# Antibody Fv variants against a Burkholderiales ATPase with chaperone activity

The target was an ATPase with chaperone activity from Burkholderiales, or possibly one domain of it.

Target sequence: MADSQIDVPPSFVALYLPPGRLKPTLPREALIARHEFCEDLANLLVETARETIFRLGIAEIDVLERCERGLHLGDPPPVSREEGRWVVRRLAELMGWEDPGPLPVGGRTDEAAAGDLPRTPG

Starting Fv, numbered sequentially along each chain: VH: QVQLVQSGAEVKKPGSSVKVSCKASGYTSSRSFTHWVRQAPGQGLEWMGPIYINSGSDYYNQRFKGRVTITADESTSTAYMELSSLRSEDTAVYYCARATVDDADKEYWGQGTLVTVSS VL: DIVMTQTPLSLSVTPGQPASISCRSSQSLVDLDGEIRLHWYLQKPGQSPQLLIYKASNRQSGVPDRFSGSGSGTDFTLKISRVEAEDVGVYYCMQKKQVHPTFGQGTKLEIK

The predicted pose of the binder on its target:
Amino acid sequence: MADSQIDVPPSFVALYLPPGRLKPTLPREALIARHEFCEDLANLLVETARETIFRLGIAEIDVLERCERGLHLGDPPPVSREEGRWVVRRLAELMGWEDPGPLPVGGRTDEAAAGDLPRTPG
Amino acid sequence: QVQLVQSGAEVKKPGSSVKVSCKASGYTSSRSFTHWVRQAPGQGLEWMGPIYINSGSDYYNQRFKGRVTITADESTSTAYMELSSLRSEDTAVYYCARATVDDADKEYWGQGTLVTVSS
Amino acid sequence: DIVMTQTPLSLSVTPGQPASISCRSSQSLVDLDGEIRLHWYLQKPGQSPQLLIYKASNRQSGVPDRFSGSGSGTDFTLKISRVEAEDVGVYYCMQKKQVHPTFGQGTKLEIK
């Protein structure tokens, strides 16, 4: 099995590339496999996302949020938090929906910022 | 507060059509659809539509086999249900229902419109 | 389609006494986001249906706290802790897990 730089988008590689490091934290073959898994999940969710809009009568962004929540309900969850966000951003792309954006930057706001949102422009 | 007000009772002959209106007053979720449910005399509730399917089209309960059309006028906050090729078994009270502004799983209902189909 | 089965179909209760209505679904009503898409409605005589309980256990605004819903998966219960005269009517469960929602047959509640 040959590695291919073209097979893994930079957005996915970035999930495994810590600041200041030259190599991802996964071997190339593992990185390719994770990307294929997450891409497959995004494609699997297309029909669910389409149905959920009308079944629940909610906005596209709310559908993406529910899909993301669902990705983390398994035991163990099939994806990391970073991968889950990547999946729903890819899903938005596939649907032609507005990008939900990256995970909030993990600054060291140590007050268990679960109730506080990232700095909003207002 | 939100209210759904439906058009008045109708008496129709078999083979004709009926169009029932449902006007929302107050604020409802702009992201929800008006759903239609009917109830034949002495019977339970039967959901009519719409249903969204991945074809990008609204879908209706297959029992009505293309006889039902649900439309809306956003400028007047009014939804419409038209049922064509009426039969005597279509005699029922027709209800509209719509989600609240705070959760798509919470609904309120119109007062009902009696449609009587007789010769 | 998911079949919704209610029991009993008719219930006669002395005022002030509790009542319990069961609803069973042919498939799990747990949705993609972990929420349970099971709702309860009351249709009082001569009125349209009114939402009582959404997502199995949440009371709609204005519903007295003597009404409670419980259950998960496929088995659900609506309880009225003390039945009052205004509670008379037909109770329906409904699933919104599938694109085609379905109702139970209804449970008629009467006062003895």

All structures and binding changes described here were predicted by computation, and none was measured.

## 1. Heavy R31M and heavy S32I

Computed binding went down with heavy R31M and S32I, both in CDR-H1. Heavy R31 had formed a salt bridge with target D62, which methionine cannot make, while heavy S32 had no consistent partner. The variant could not be placed reliably, and either substitution may have been responsible. The starting design was kept.

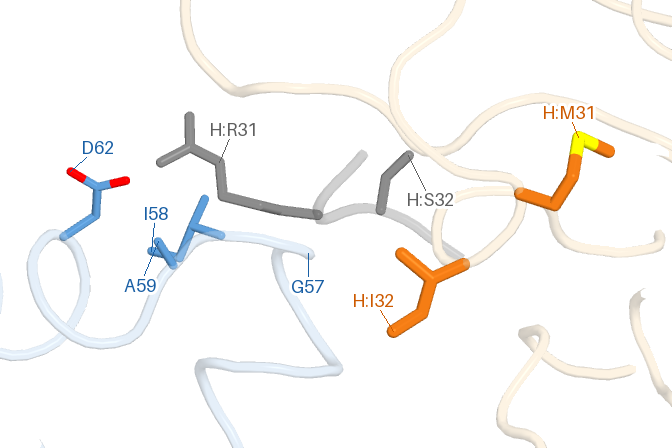
Heavy R31M and S32I laid onto the earlier pose near target G57, I58, A59 and D62, with old side chains gray, new ones orange and target residues blue. Only one of the repeated predictions is pictured each time, with dashes for its possible hydrogen bonds; the text follows the consensus of the predictions, so the two can differ.

## 2. Heavy R31V and light D31E

Pairing heavy R31V with light D31E lowered computed binding. The original residues had made salt bridges to target D62 and R55, respectively. Valine removed one charge, while glutamate kept the other on a longer side chain in CDR-L1. Their effects could not be separated.

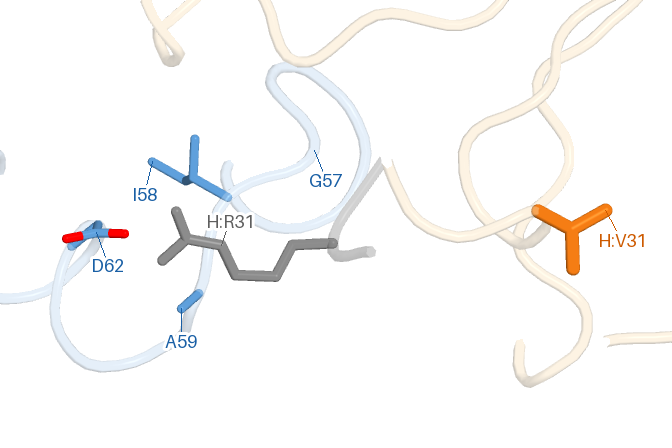
Heavy R31V laid onto the earlier pose near target G57, I58, A59 and D62.

## 3. Heavy Y52D and light D31N

With heavy Y52D and light D31N, computed binding fell. Heavy Y52, in CDR-H2, had rested against target F54, and light D31 had paired with target R55. No dependable pose emerged, but losing the aromatic ring, the light-chain charge or both could account for the fall.

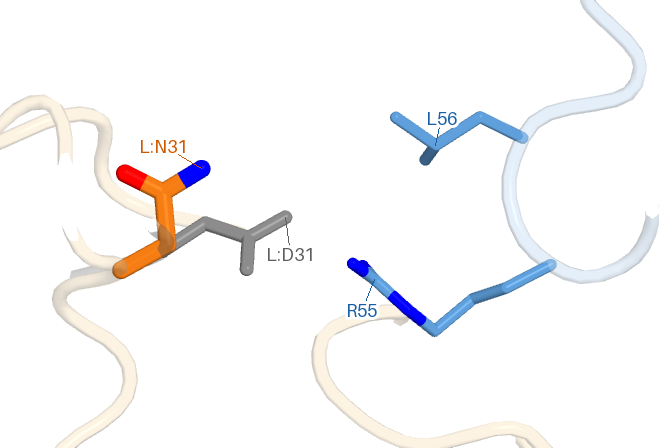
Light D31N overlaid on the earlier pose beside target R55 and L56.

## 4. Light L32N

Light L32N, in CDR-L1, reduced computed binding. The leucine had nestled against target T48, T52, R66 and C67. Asparagine is similar in size but polar, and it probably suited this patch less well, although its own contacts were uncertain.

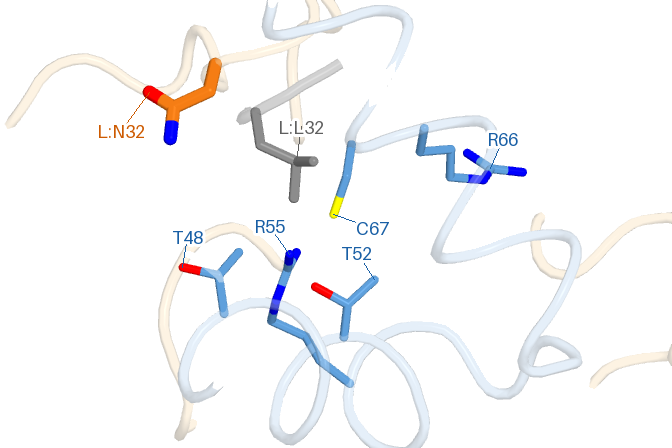
Light L32N on the earlier pose among target T48, T52, R55, R66 and C67.

## 5. Heavy R31E and light D33L

The combination of heavy R31E and light D33L sent computed binding down. Light D33, in CDR-L1, had lain against target R66 and formed salt bridges with target R66 and R69. Leucine offered these arginines no countercharge, and the heavy substitution reversed the charge facing target D62. Either could have been costly.

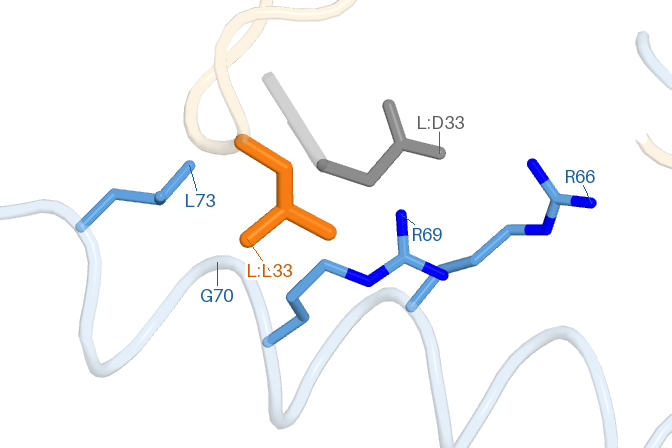
Light D33L laid onto the earlier pose near target R66, R69, G70 and L73.

## 6. Heavy R31E

Heavy R31E alone also took computed binding below that of the starting design. In the earlier pose, glutamate would replace the salt bridge to target D62 with two neighbouring acids. Repulsion was therefore a plausible cause, though the variant gave no trustworthy pose to confirm it.

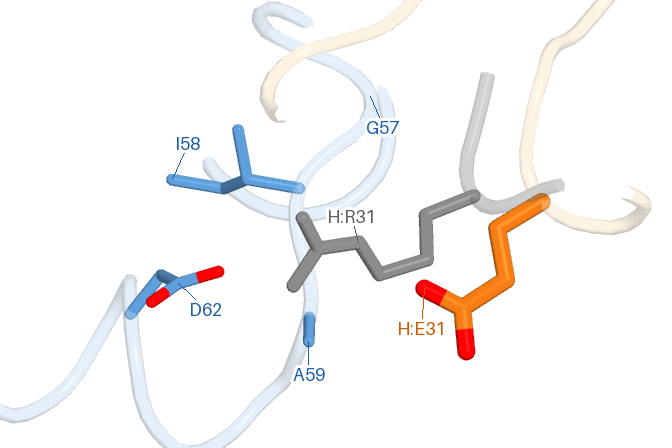
Heavy R31E overlaid on the earlier pose near target G57, I58, A59 and D62.

## 7. Light D31N and light K97R

Computed binding declined with light D31N and K97R. The first removed the charge that had paired with target R55. The second preserved a positive charge in CDR-L3, where lysine had only grazed the same arginine. The lost salt bridge seemed the likelier cause, but light D31N was not tested alone.

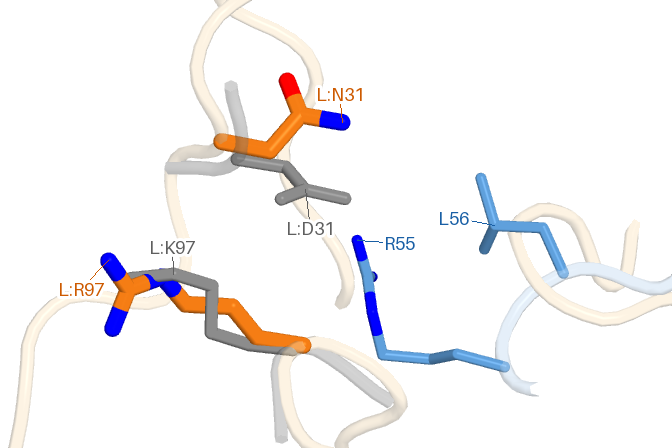
Light K97R and D31N on the earlier pose beside target R55 and L56.

## 8. Light G34W and light K97E

Light G34W together with K97E brought computed binding down. Light G34, in CDR-L1, had only brushed target L73, as light K97 had target R55. Such faint contacts explained little, although tryptophan may have been hard to accommodate where the loop had held glycine.

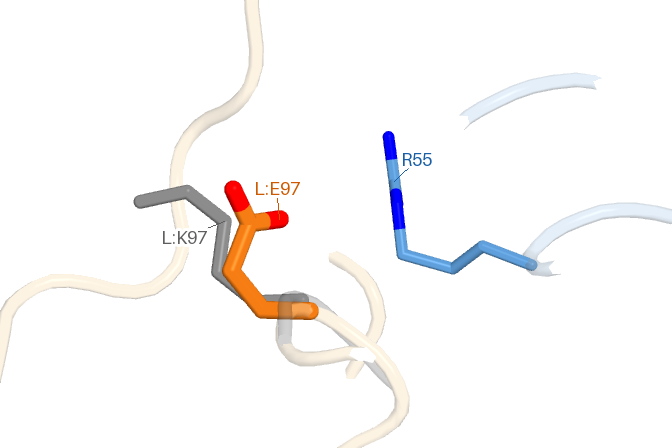
Light K97E laid onto the earlier pose beside target R55.

## 9. Light L32G

After light L32G, computed binding dropped. Glycine left no side chain to fill the space beside target T48, T52, R66 and C67, and the variant had no reliable pose. Together with light L32N, this suggested that the starting design relied on nonpolar bulk here.

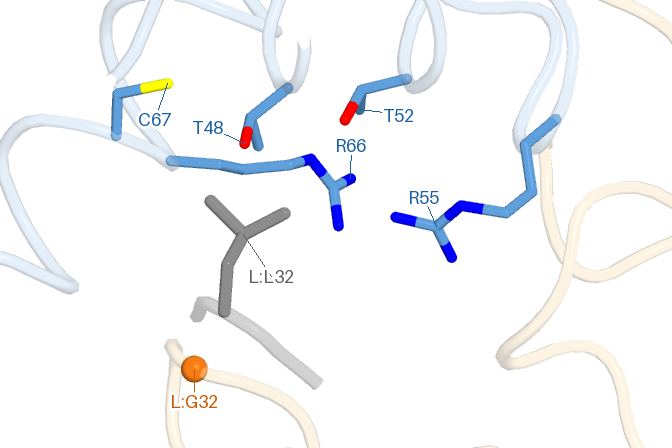
Light L32G on the earlier pose among target T48, T52, R55, R66 and C67.

## 10. Heavy N54D and light K97Y

The variant carrying heavy N54D and light K97Y had lower computed binding. Heavy N54, in CDR-H2, had no lasting target contact, and light K97 had only a marginal one with target R55. The contacts did not explain the result.

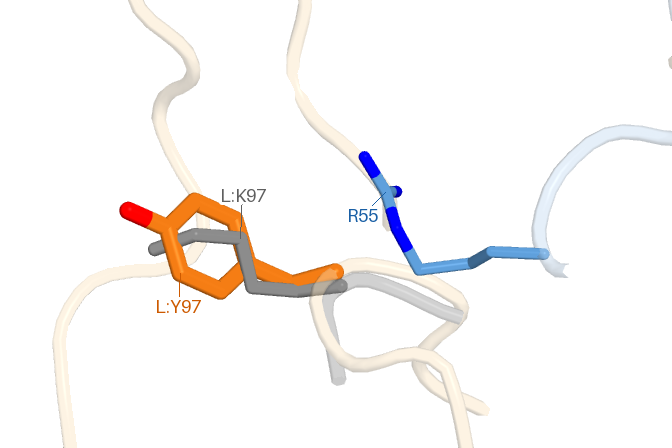
Light K97Y overlaid on the earlier pose beside target R55.

## 11. Heavy N54E

Computed binding went down with heavy N54E alone. There had been no steady contact to lose, and the glutamate could not be located with confidence. Both variants with an acid here fared worse, so negative charge may have been unwelcome. The starting design remained the best design so far.

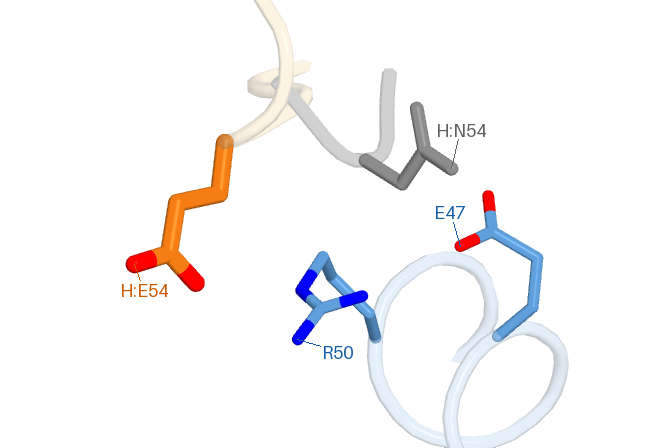
Heavy N54E laid onto the earlier pose near target E47 and R50.

## 12. Heavy R31G and heavy A104P

With heavy R31G and A104P, computed binding went up. Glycine gave up the salt bridge to target D62 and found no steady replacement. In CDR-H3, alanine had only skimmed target L56 and I58, whereas proline packed against both.

The proline ring offered more nonpolar surface to these aliphatic residues and may also have stiffened the loop. Neither substitution was tested alone, so the gain belonged to the pair, which showed that the salt bridge could be spared in this setting. Both were carried forward in the new best design so far.

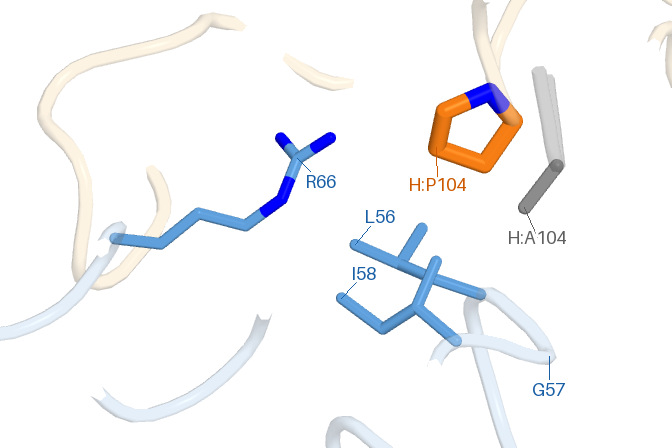
Heavy A104P with target L56, G57, I58 and R66.

## 13. Light D31Y

Light D31Y drove computed binding far below that of the best design so far. A bulky, neutral ring replaced the carboxylate paired with target R55, and no credible pose remained. Glutamate and asparagine here had also appeared only in poorer variants, consistent with a need for both the charge and the short reach of aspartate.

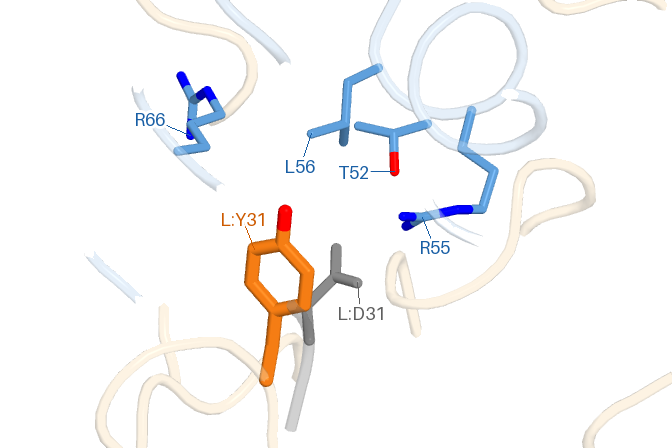
Light D31Y on the earlier pose near target T52, R55, L56 and R66.

## 14. Light K97E

Computed binding fell sharply with light K97E alone. In the best design so far, light K97 made a backbone hydrogen bond to target R55. Glutamate could in principle keep such a bond, so this contact did not explain the loss. The charge reversal may have disturbed CDR-L3, but the variant's pose was too uncertain to tell.

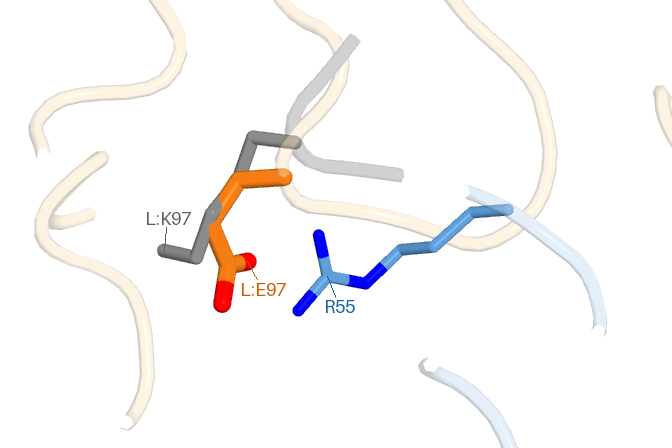
Light K97E beside target R55.

## 15. Heavy D105M

Heavy D105M, in CDR-H3, caused a large drop in computed binding. The aspartate had scarcely reached target L56, too little contact to account for the effect, and the variant could not be placed reliably. The aspartate, which may have supported the loop's shape, was kept.

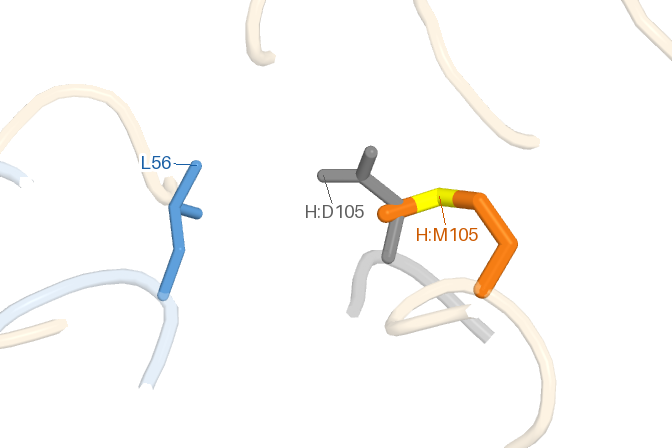
Heavy D105M laid onto the earlier pose beside target L56.

## 16. Heavy D58T

Heavy D58T, in CDR-H2, raised computed binding. Aspartate had made no consistent contact, and threonine only lightly touched target R50 and F54, but the pose shifted. Heavy P50 now met target F54, while heavy Y59 hydrogen-bonded to target E47 and leaned on target R50. In exchange, heavy P104 lost its packing against target L56 and I58, and light L32 its packing against target T48.

The benefit probably came from this rearrangement, perhaps eased by removing a negative charge from a loop approaching target E47. The substitution was carried forward.

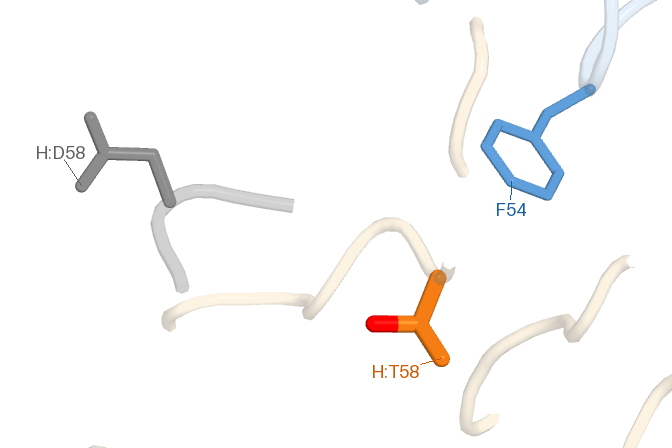
Heavy D58T near target F54, with the old binder laid onto the new pose.

## 17. Heavy A99H

Computed binding rose with heavy A99H, in CDR-H3. Alanine had no regular contact with the target, whereas histidine reached target G57. Glycine leaves its backbone accessible, so this target loop plausibly offered a surface for the flat imidazole ring. The substitution was kept.

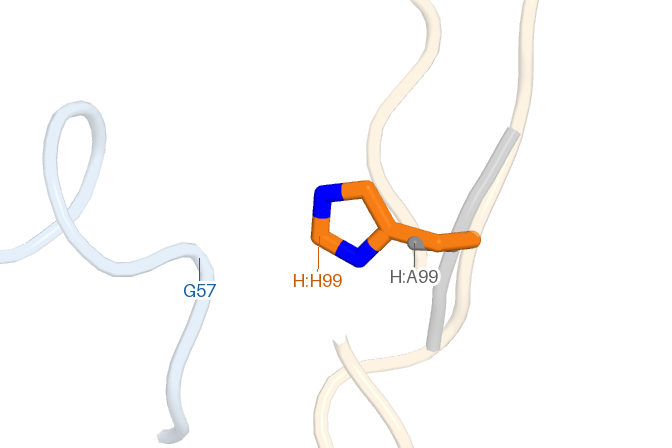
Heavy A99H beside target G57.

## The final design and what the target favored

Variant 17 was the best overall, combining heavy R31G, D58T, A99H and A104P with an unchanged light chain. Its computed binding was far above that of the start, and its interface was predicted with moderate confidence.

Final sequence: VH: QVQLVQSGAEVKKPGSSVKVSCKASGYTSSGSFTHWVRQAPGQGLEWMGPIYINSGSTYYNQRFKGRVTITADESTSTAYMELSSLRSEDTAVYYCARHTVDDPDKEYWGQGTLVTVSS VL: DIVMTQTPLSLSVTPGQPASISCRSSQSLVDLDGEIRLHWYLQKPGQSPQLLIYKASNRQSGVPDRFSGSGSGTDFTLKISRVEAEDVGVYYCMQKKQVHPTFGQGTKLEIK

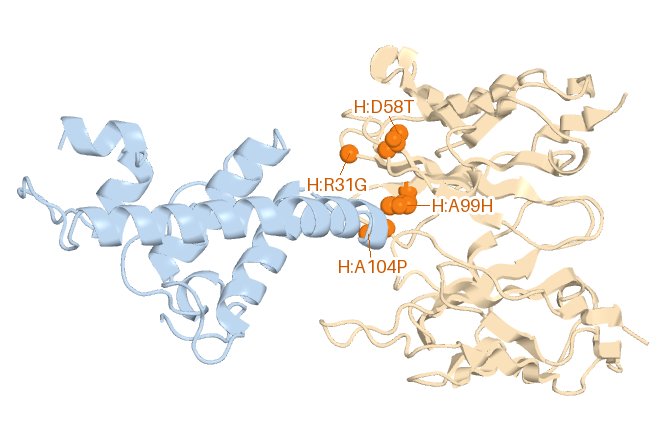
The final complex, with the target pale blue, the binder pale orange and side chains that differ from the start as orange spheres.

The predictions favored rings and nonpolar side chains against the target's helix and loop from I53 to A59. Heavy F33, P50, Y52 and Y59 gathered around target F54, and heavy F33 also reached target I53 and G57. Heavy H99 lay against target G57, and heavy V101 against target I58 and A59. Heavy Y59 combined packing with hydrogen bonds to target E47 and E51, and neutral threonine was preferred to aspartate beside it at heavy position 58. Heavy G31 and P104 were supported only as a pair.

On the light chain, the predictions favored aspartates facing arginines, with light D31 at target R55 and, on less direct evidence, light D33 at target R66. Light K97 supplied a backbone hydrogen bond to target R55, and light V99 rested on target E51. Light R37 remained close to both target arginines, a possible repulsion that was not tested.

The predictions argued against tyrosine at light position 31, methionine at heavy position 105, and glutamate at light position 97 or heavy positions 31 and 54. At least in the starting pose, they also disfavored exchanging light L32 for a polar residue or glycine.